Our target is a bacterial DUF2188 domain-containing protein. The site we are looking at spans one face of a helix, the neighboring strands and a few loop residues.

Here is the target: MSLSILQLVGSHGGWRLIDNGTPSFWFLEREQAMQIARVIADSRAGLRFIPTRIEAENDAGELELVASFP

And here is our starting binder, a nanobody: QVQLQESGGGLVQAGGSLRLSCTTSGFTSDDYLLSWFRQAPGEEREFVGAIDIRRGKTDYADSVKGRFTISRDNAKNTFYLQMNSLKTEDTAVYYCAAQDIASTSSSGSPAYWGQGTQVTVSS

Structure prediction before any mutation:
């Protein structure tokens, strides 16, 4: 069973959501990217019973775990 | 096959209103995050807002909050972007998009995009 991972990475002055390795939405602000990532992860865990993690780039450009669902 | 098609774009005076439509097919929309983005010339495609149909929850970019509203037609596979109090900086090509929020495939679920509809706000 594969782990479900959403990643937020800096891109062109904003943030790109990467869903299990597939790039998707771009957001100007990190907070909006985080809000949408939480919606997806919460729904995945709550409706499909698939543990889902959110990782986001920190100021050093390194991915770090910022939330887990459940 | 997943398909999205925007309509309703056009020319509108600042302070005016416009409603965009996104007709969807090839999926059950309740399992998708449905969203609107826009792209002005020379810029990246920018998030405008999204609706999680199953949870009934909407989120908006700060630049449009209070002016734009996303809704869905219960009888059809169509969702809308109601744009009020339009400003010249709202001029852009507007895209609807869908992301399968429940997918866990090893390749992830792709975001699906419409082809865009032009909105031009004149002063």
């Amino acid at each position: 069973m594969s782990l479900s991972i959403l990643q937020l990475v800096g891109s062109h002055g904003g943030w790109r959501l990467i869903d299990n390795g597939t790039p998707s939405f771009w957001f100007l602000e990190r907070e909006q990217a985080m809000q949408i990532a939480r919606v997806i992860a919460d729904s995945r865990a709550g409706l499909r019973f698939i543990p889902t993690r959110i990782e986001a780039e920190n100021d050093a450009g390194e991915l770090e775990l910022v939330a887990s669902f459940p | 096959q997943v398909q999205l098609q925007e309509s309703g774009g056009g020319l509108v005076q600042a302070g005016g209103s416009l409603r965009l439509s996104c007709t969807t097919s090839g999926f059950t929309s309740d399992d998708y995050l449905l969203s609107w983005f826009r792209q002005a010339p020379g810029e990246e495609r920018e998030f405008v807002g999204a609706i999680d149909i199953r949870r009934g929850k909407t989120d908006y970019a700060d630049s449009v909050k209070g002016r734009f509203t996303i809704s869905r037609d219960n009888a059809k596979n169509t969702f809308y972007l109601q744009m009020n109090s339009l400003k010249t900086e709202d001029t852009a090509v507007y895209y609807c998009a869908a992301q399968d929020i429940a997918s866990t495939s090893s390749s992830g679920s792709p975001a699906y995009w419409g082809q865009g509809t032009q909105v031009t706000v004149s002063s």

Numbering runs sequentially along each chain, without an antibody scheme. Every structure and outcome you will meet is a computational prediction, untested by experiment. Each step mutates the best design so far and is compared with it.

## Step 1: CDR2 and CDR3

We begin with D52A+T104P+A111V, and computed binding goes up sharply. Thr104 touched only the target's Ile50, whereas proline also reaches its Leu3, Ser4, Asn20 and Arg44. Val111 keeps target Phe25 and adds Ser24, while Ala52 gives up a hydrogen bond to target Ser43. Broader packing and a stiffer loop plausibly help, though we cannot separate the three mutations. All carry forward.

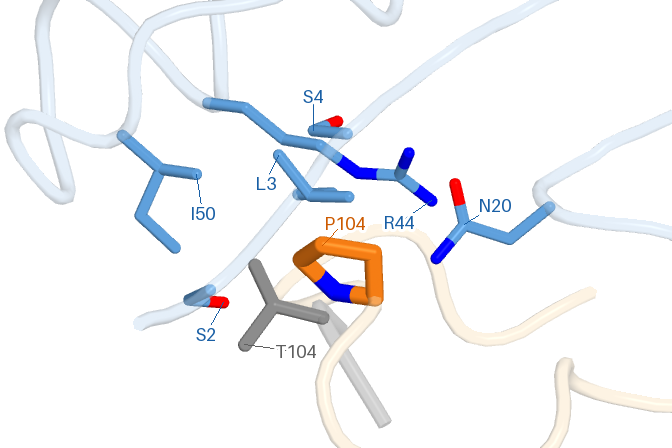
T104P, old side chain gray and new orange, with target Leu3, Ser4, Asn20, Arg44 and Ile50 in blue. In every panel, a dashed line is a polar contact in that particular model; the text counts only contacts that most of the models share.

## Step 2: Arg55 and Ala102

R55S+A102V is predicted to bind much more weakly. Val102 extends its packing from target Arg48 to Ser43 and Leu47, but Ser55 loses arginine's salt bridge to target Asp42. That charge pair probably outweighs the added packing.

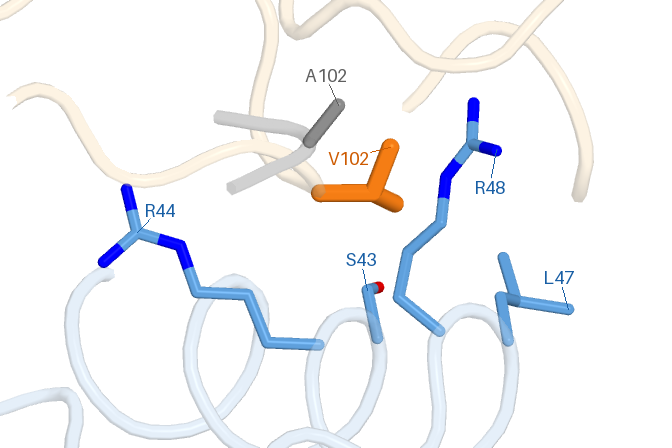
A102V beside target Ser43, Leu47 and Arg48.

## Step 3: Three hydrophobic residues

R54V+K57I+V111F ranks far lower. Position 54 lets go of target Leu47, and position 57 now only grazes target Val39. Phe111 keeps the target's Ser24 but loses Phe25, so the extra hydrophobicity brings less packing at these positions.

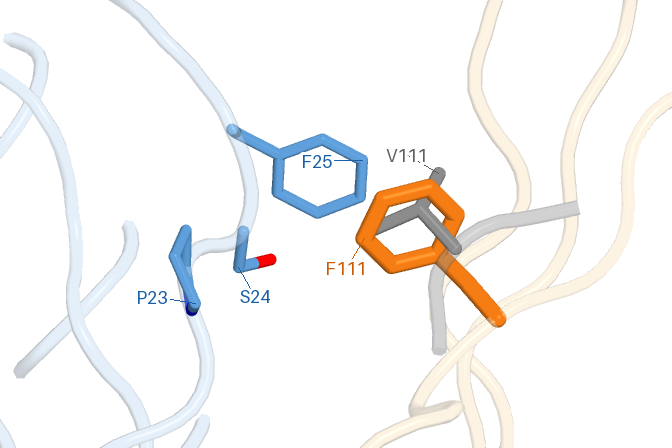
V111F near target Pro23, Ser24 and Phe25.

## Step 4: A leucine and two serines

With L33Y+S105K+S109T, computed binding drops steeply, and no reliable complex emerges. Leu33 rested against target Phe25, while both serines were peripheral. Tyrosine may crowd that spot, but we have no new contacts to check.

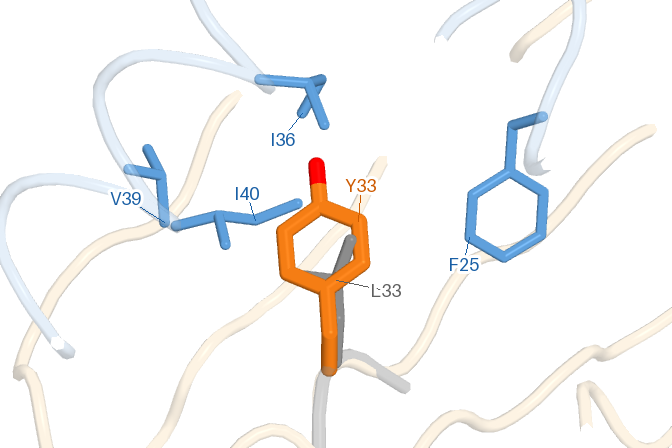
L33Y, laid onto the earlier pose, with target Phe25, Ile36, Val39 and Ile40.

## Step 5: Ile53 and Ser103

I53V+S103R is predicted to destabilize the complex greatly. Position 53 makes no lasting contact either way. Where Ser103 only brushed the target, arginine gains a backbone hydrogen bond to its Arg44, but also brings positive charge near its Arg48. Repulsion is a likely cost.

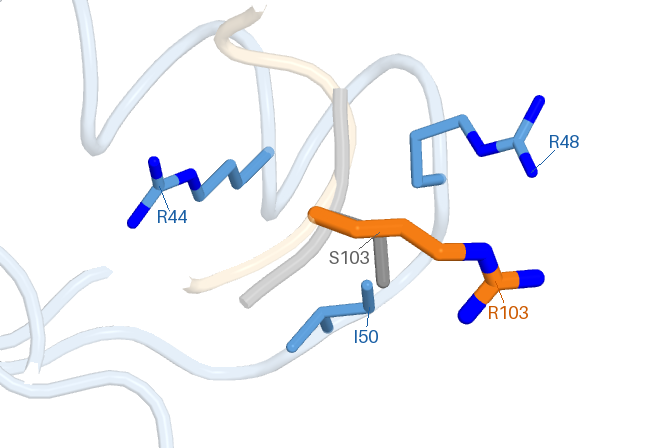
S103R with target Arg44, Arg48 and Ile50.

## Step 6: Gln99 and Ala102

Q99L+A102E ranks lower. Leu99 trades a hydrogen bond to target Ser24 for packing against Phe25 and Ile40, and Glu102 adds a salt bridge to target Arg48. Meanwhile, the binder's Pro104 loses target Ser4 and Ile50, which may help cancel those gains.

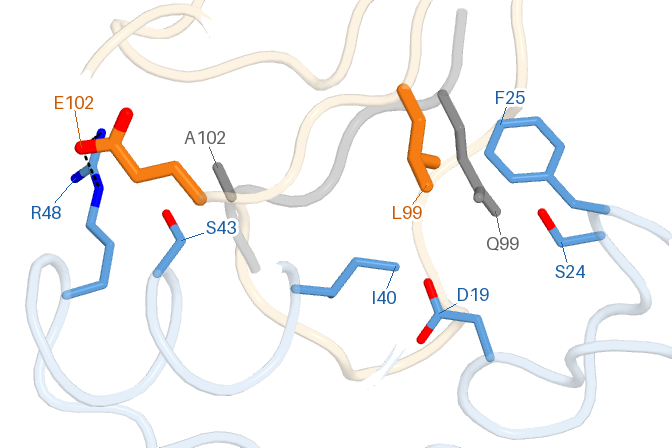
Q99L+A102E among target Ser24, Phe25, Ile40 and Arg48.

## Step 7: Along CDR3

I101W+P104N+V111Y sends computed binding far down, leaving the binder's placement uncertain. Ile101 lay against target Ile40, Pro104 against the patch around target Ile50, and Val111 against target Phe25. Larger or more polar replacements could disturb any of these fits.

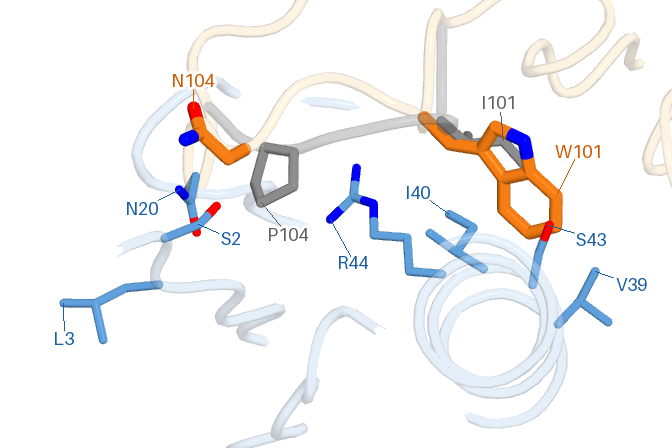
I101W+P104N, superimposed on the earlier pose, near target Leu3, Asn20, Ile40 and Arg44.

## Step 8: Shorter side chains

For R55S+K57S+S105G, the prediction is much weaker binding. Gly105 gains a backbone hydrogen bond to target Asp19, but the salt bridge to target Asp42 and packing against Val39 disappear. The new serines seem too short to reach the helix.

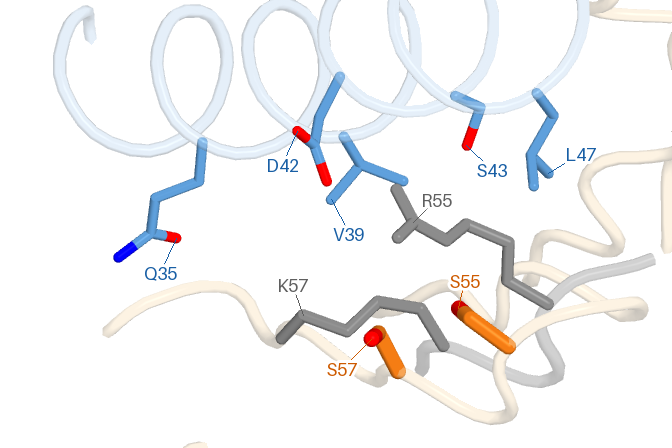
R55S+K57S opposite target Val39, Asp42, Ser43 and Leu47.

## Step 9: Ser107 and Pro110

S107Y+P110H ranks much lower. Position 107 loses its backbone hydrogen bond to target Thr22, and position 110 has no consistent contact before or after. Changing these residues may reshape the loop.

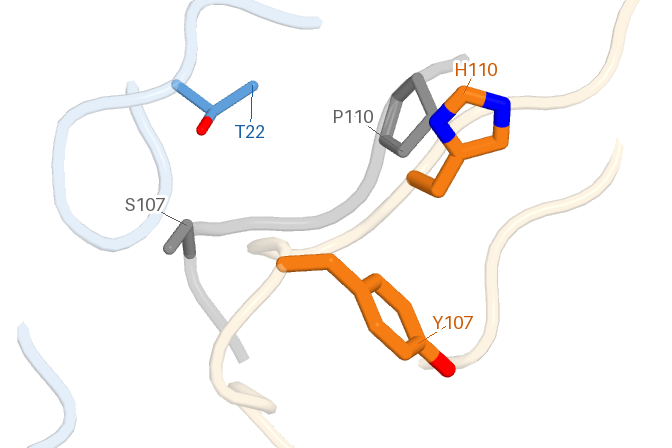
S107Y+P110H with target Thr22.

## Step 10: Small residues in CDR3

S103T+P104G+S107A is predicted to destabilize the complex severely. Ala107 preserves the backbone bond to target Thr22, and Thr103 adds one to target Arg44. Gly104, however, only skims target Asn20 and Ile50, making the loss of proline's packing and rigidity our likeliest explanation.

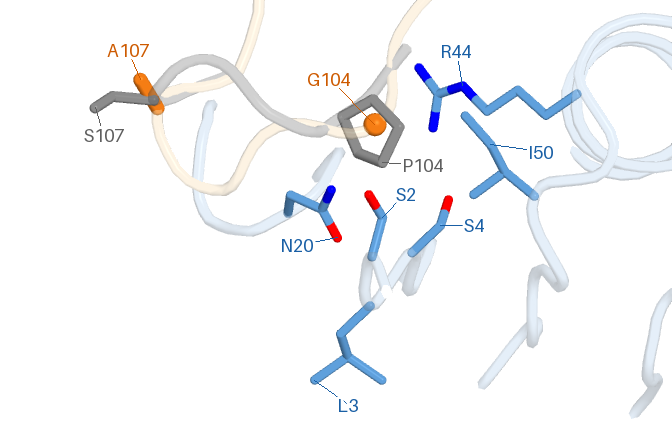
P104G+S107A near target Leu3, Ser4, Asn20, Arg44 and Ile50.

## Step 11: Changing charges

Computed binding goes down with R55K+D59G+S107R. Lys55 retains the salt bridge to target Asp42 but loses packing against Ser43 and Leu47. Gly59 drops a hydrogen bond to target Gln32, while Arg107 keeps the backbone bond to target Thr22. The surviving charge pair may explain the milder fall than in steps 2 and 8.

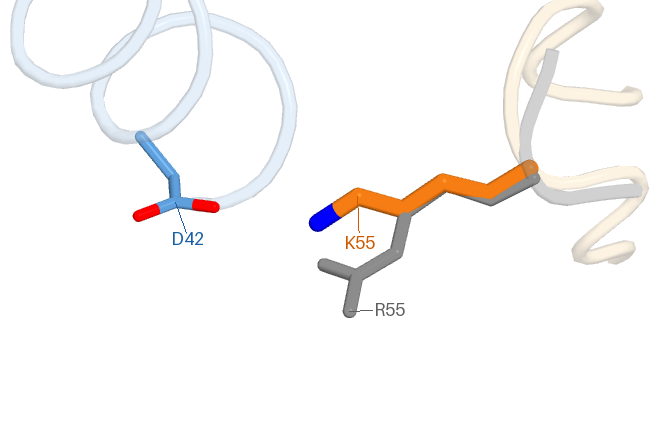
R55K and target Asp42, with the old binder laid onto the new pose.

## Step 12: Larger residues in CDR3

S103Y+P104Q+S109H ranks far lower and yields no trustworthy arrangement of the complex. Both serines made only glancing contact, so we might suspect the loss of the well-packed Pro104, though we cannot confirm it.

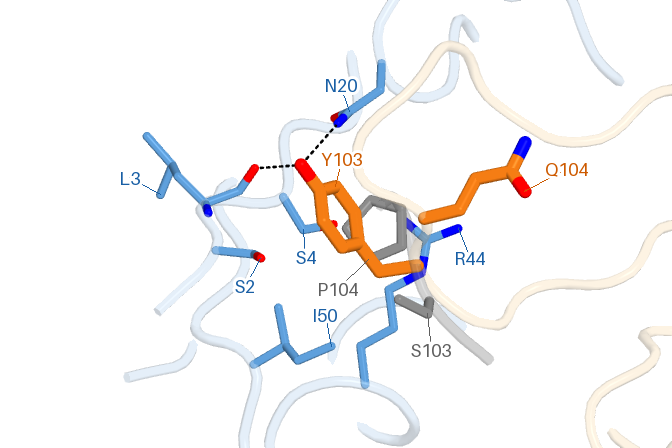
S103Y+P104Q with target Leu3, Ser4, Asn20, Arg44 and Ile50.

## Step 13: Tyrosine and glutamate

R55Y+A102E is predicted to bind far more weakly. Glu102 adds packing against target Leu47 and a backbone hydrogen bond to Arg48, this time without a salt bridge. Neutral Tyr55 loses the charge pair with target Asp42, again a probable cost.

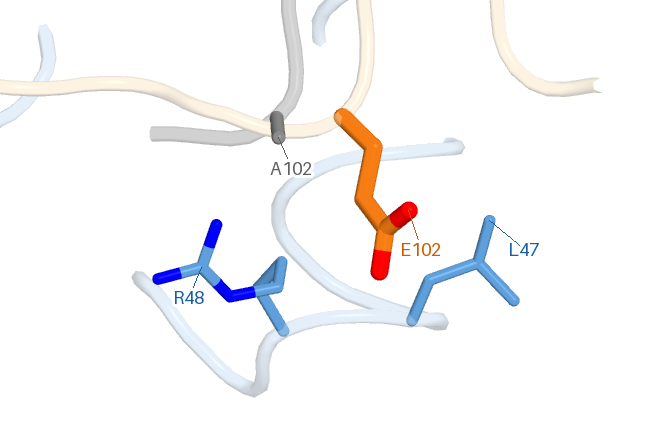
A102E beside target Leu47 and Arg48.

## Step 14: Ser103 and Val111

S103I+V111Y brings a large fall in computed binding. The local contacts do not explain it: Ile103 gains a backbone bond to target Arg44, and Tyr111 retains target Ser24 and Phe25. Elsewhere, binder Ser35 loses target Phe25 and binder Asp59 loses its bond to target Gln32, suggesting a shifted fit.

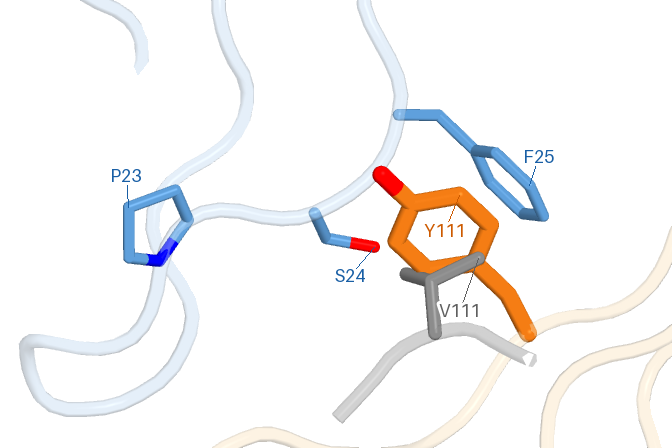
V111Y near target Pro23, Ser24 and Phe25.

## Step 15: Asp100 and Gly108

D100T+G108E ranks much lower. Position 100 swaps a faint contact with target Asp19 for one with Arg44, and position 108 leaves target Thr22. Such small changes explain little; perhaps the loop needs glycine's flexibility.

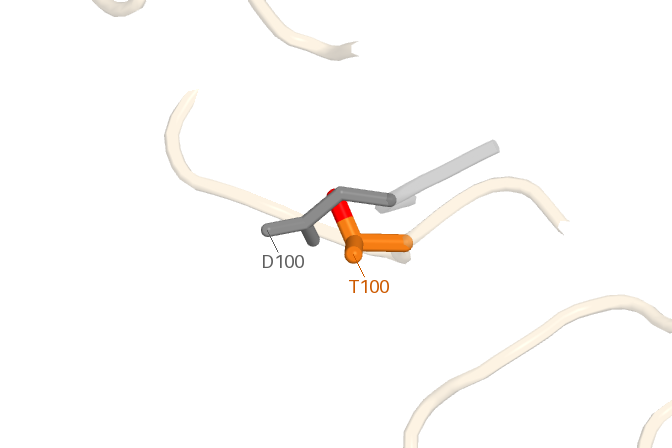
D100T, with no target residue close enough to draw.

## Step 16: Asp30, Ser105 and Ser107

With D30I+S105N+S107I, the modelled complex is strongly destabilized. Ile30 exchanges a salt bridge to target Arg48 for packing against Leu47, and Asn105 has no stable contact. Ile107 loses the bond to target Thr22 and meets Ser4, Asn20 and Ile50. Apparently, this packing cannot replace the polar links.

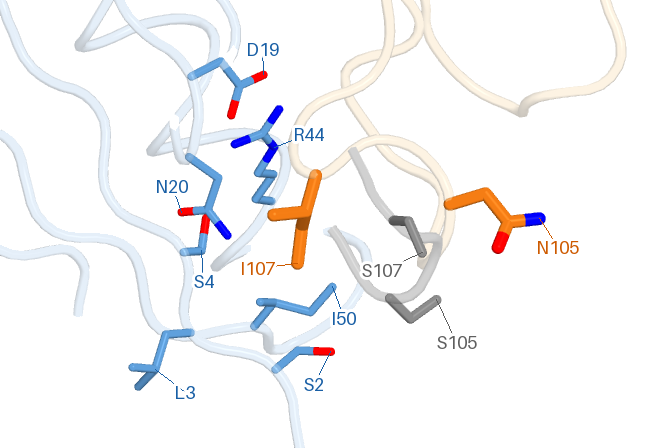
S105N+S107I near target Ser4, Asn20 and Ile50, with the old binder laid onto the new pose.

## Step 17: Three hydroxyl groups

D30S+S107Y+S109T is predicted to bind much more weakly, with no dependable binding geometry. It removes the acid paired with target Arg48 and enlarges the residue bonded to target Thr22; either might contribute.

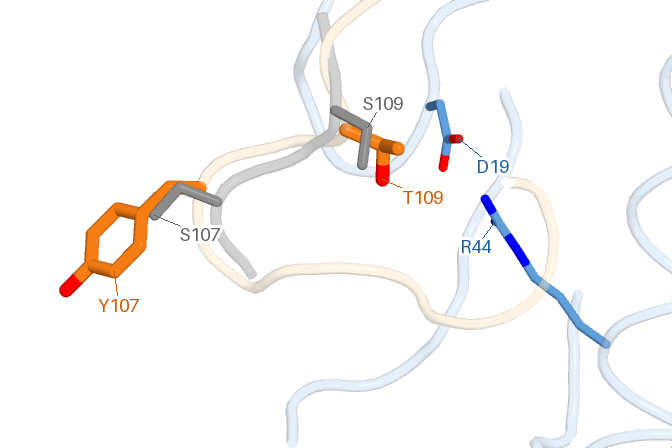
S107Y+S109T with target Asp19 and Arg44.

## Step 18: Arg54 and Ser103

R54M+S103E is predicted to bind more tightly. Met54 removes a positive charge near target Arg48, although it only grazes Leu47. Glu103, replacing a barely engaged serine, packs against that same Arg48 and forms a salt bridge. Better charge matching is the likely reason, but neither mutation is tested alone. Both carry forward.

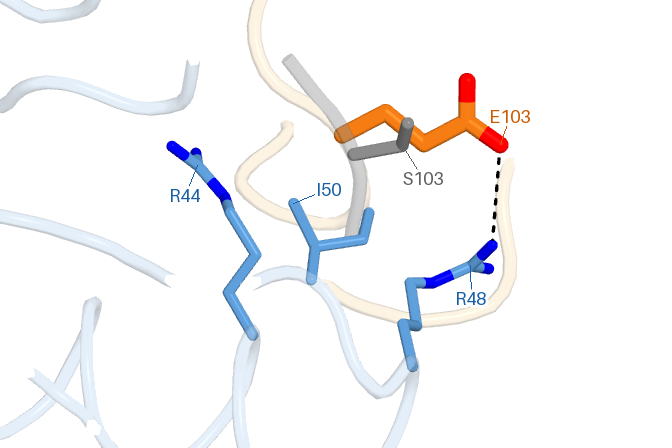
S103E with target Arg44, Arg48 and Ile50.

## What this target wants

Our best design overall carries D52A+R54M+S103E+T104P+A111V and ranks far higher than the start.

Here is its sequence: QVQLQESGGGLVQAGGSLRLSCTTSGFTSDDYLLSWFRQAPGEEREFVGAIAIMRGKTDYADSVKGRFTISRDNAKNTFYLQMNSLKTEDTAVYYCAAQDIAEPSSSGSPVYWGQGTQVTVSS

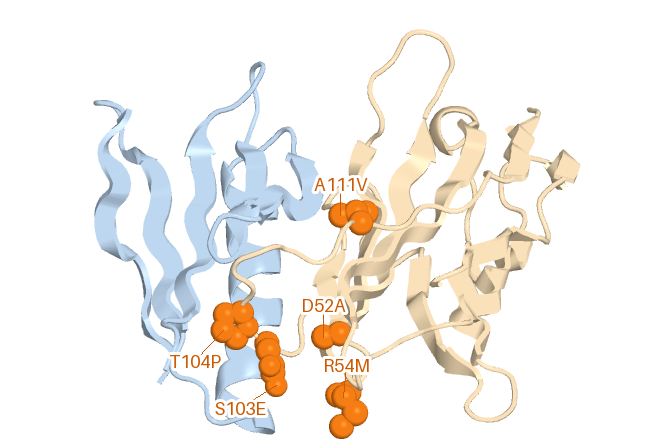
The final complex, target pale blue and binder pale orange, with side chains that differ from the start as orange spheres.

So what do the predictions favor? First, complementary charges along the helix: binder Arg55 opposite target Asp42, and binder Asp30 and Glu103 around target Arg48. Placement seems to matter, since both variants with glutamate at 102 rank lower.

Second, they favor close hydrophobic packing. Binder Leu33, Phe37, Ala97, Val111 and Trp113 surround target Phe25. Binder Phe47 meets target Phe27 and Ile36, binder Ile101 covers target Ile40, and a compact proline at 104 fits against target Ser4, Asn20, Arg44 and Ile50.

Third, they favor keeping polar links, from binder Asp31, Asp59 and Gln99 to target Ser43, Gln32 and Ser24 respectively, along with a backbone bond between CDR3 and target Thr22.

They argue against positive charge near target Arg48, neutralizing binder position 55, replacing its Pro104, or putting aromatic rings at 107 or 111. Because the mutations always come in groups, each of these preferences remains an inference.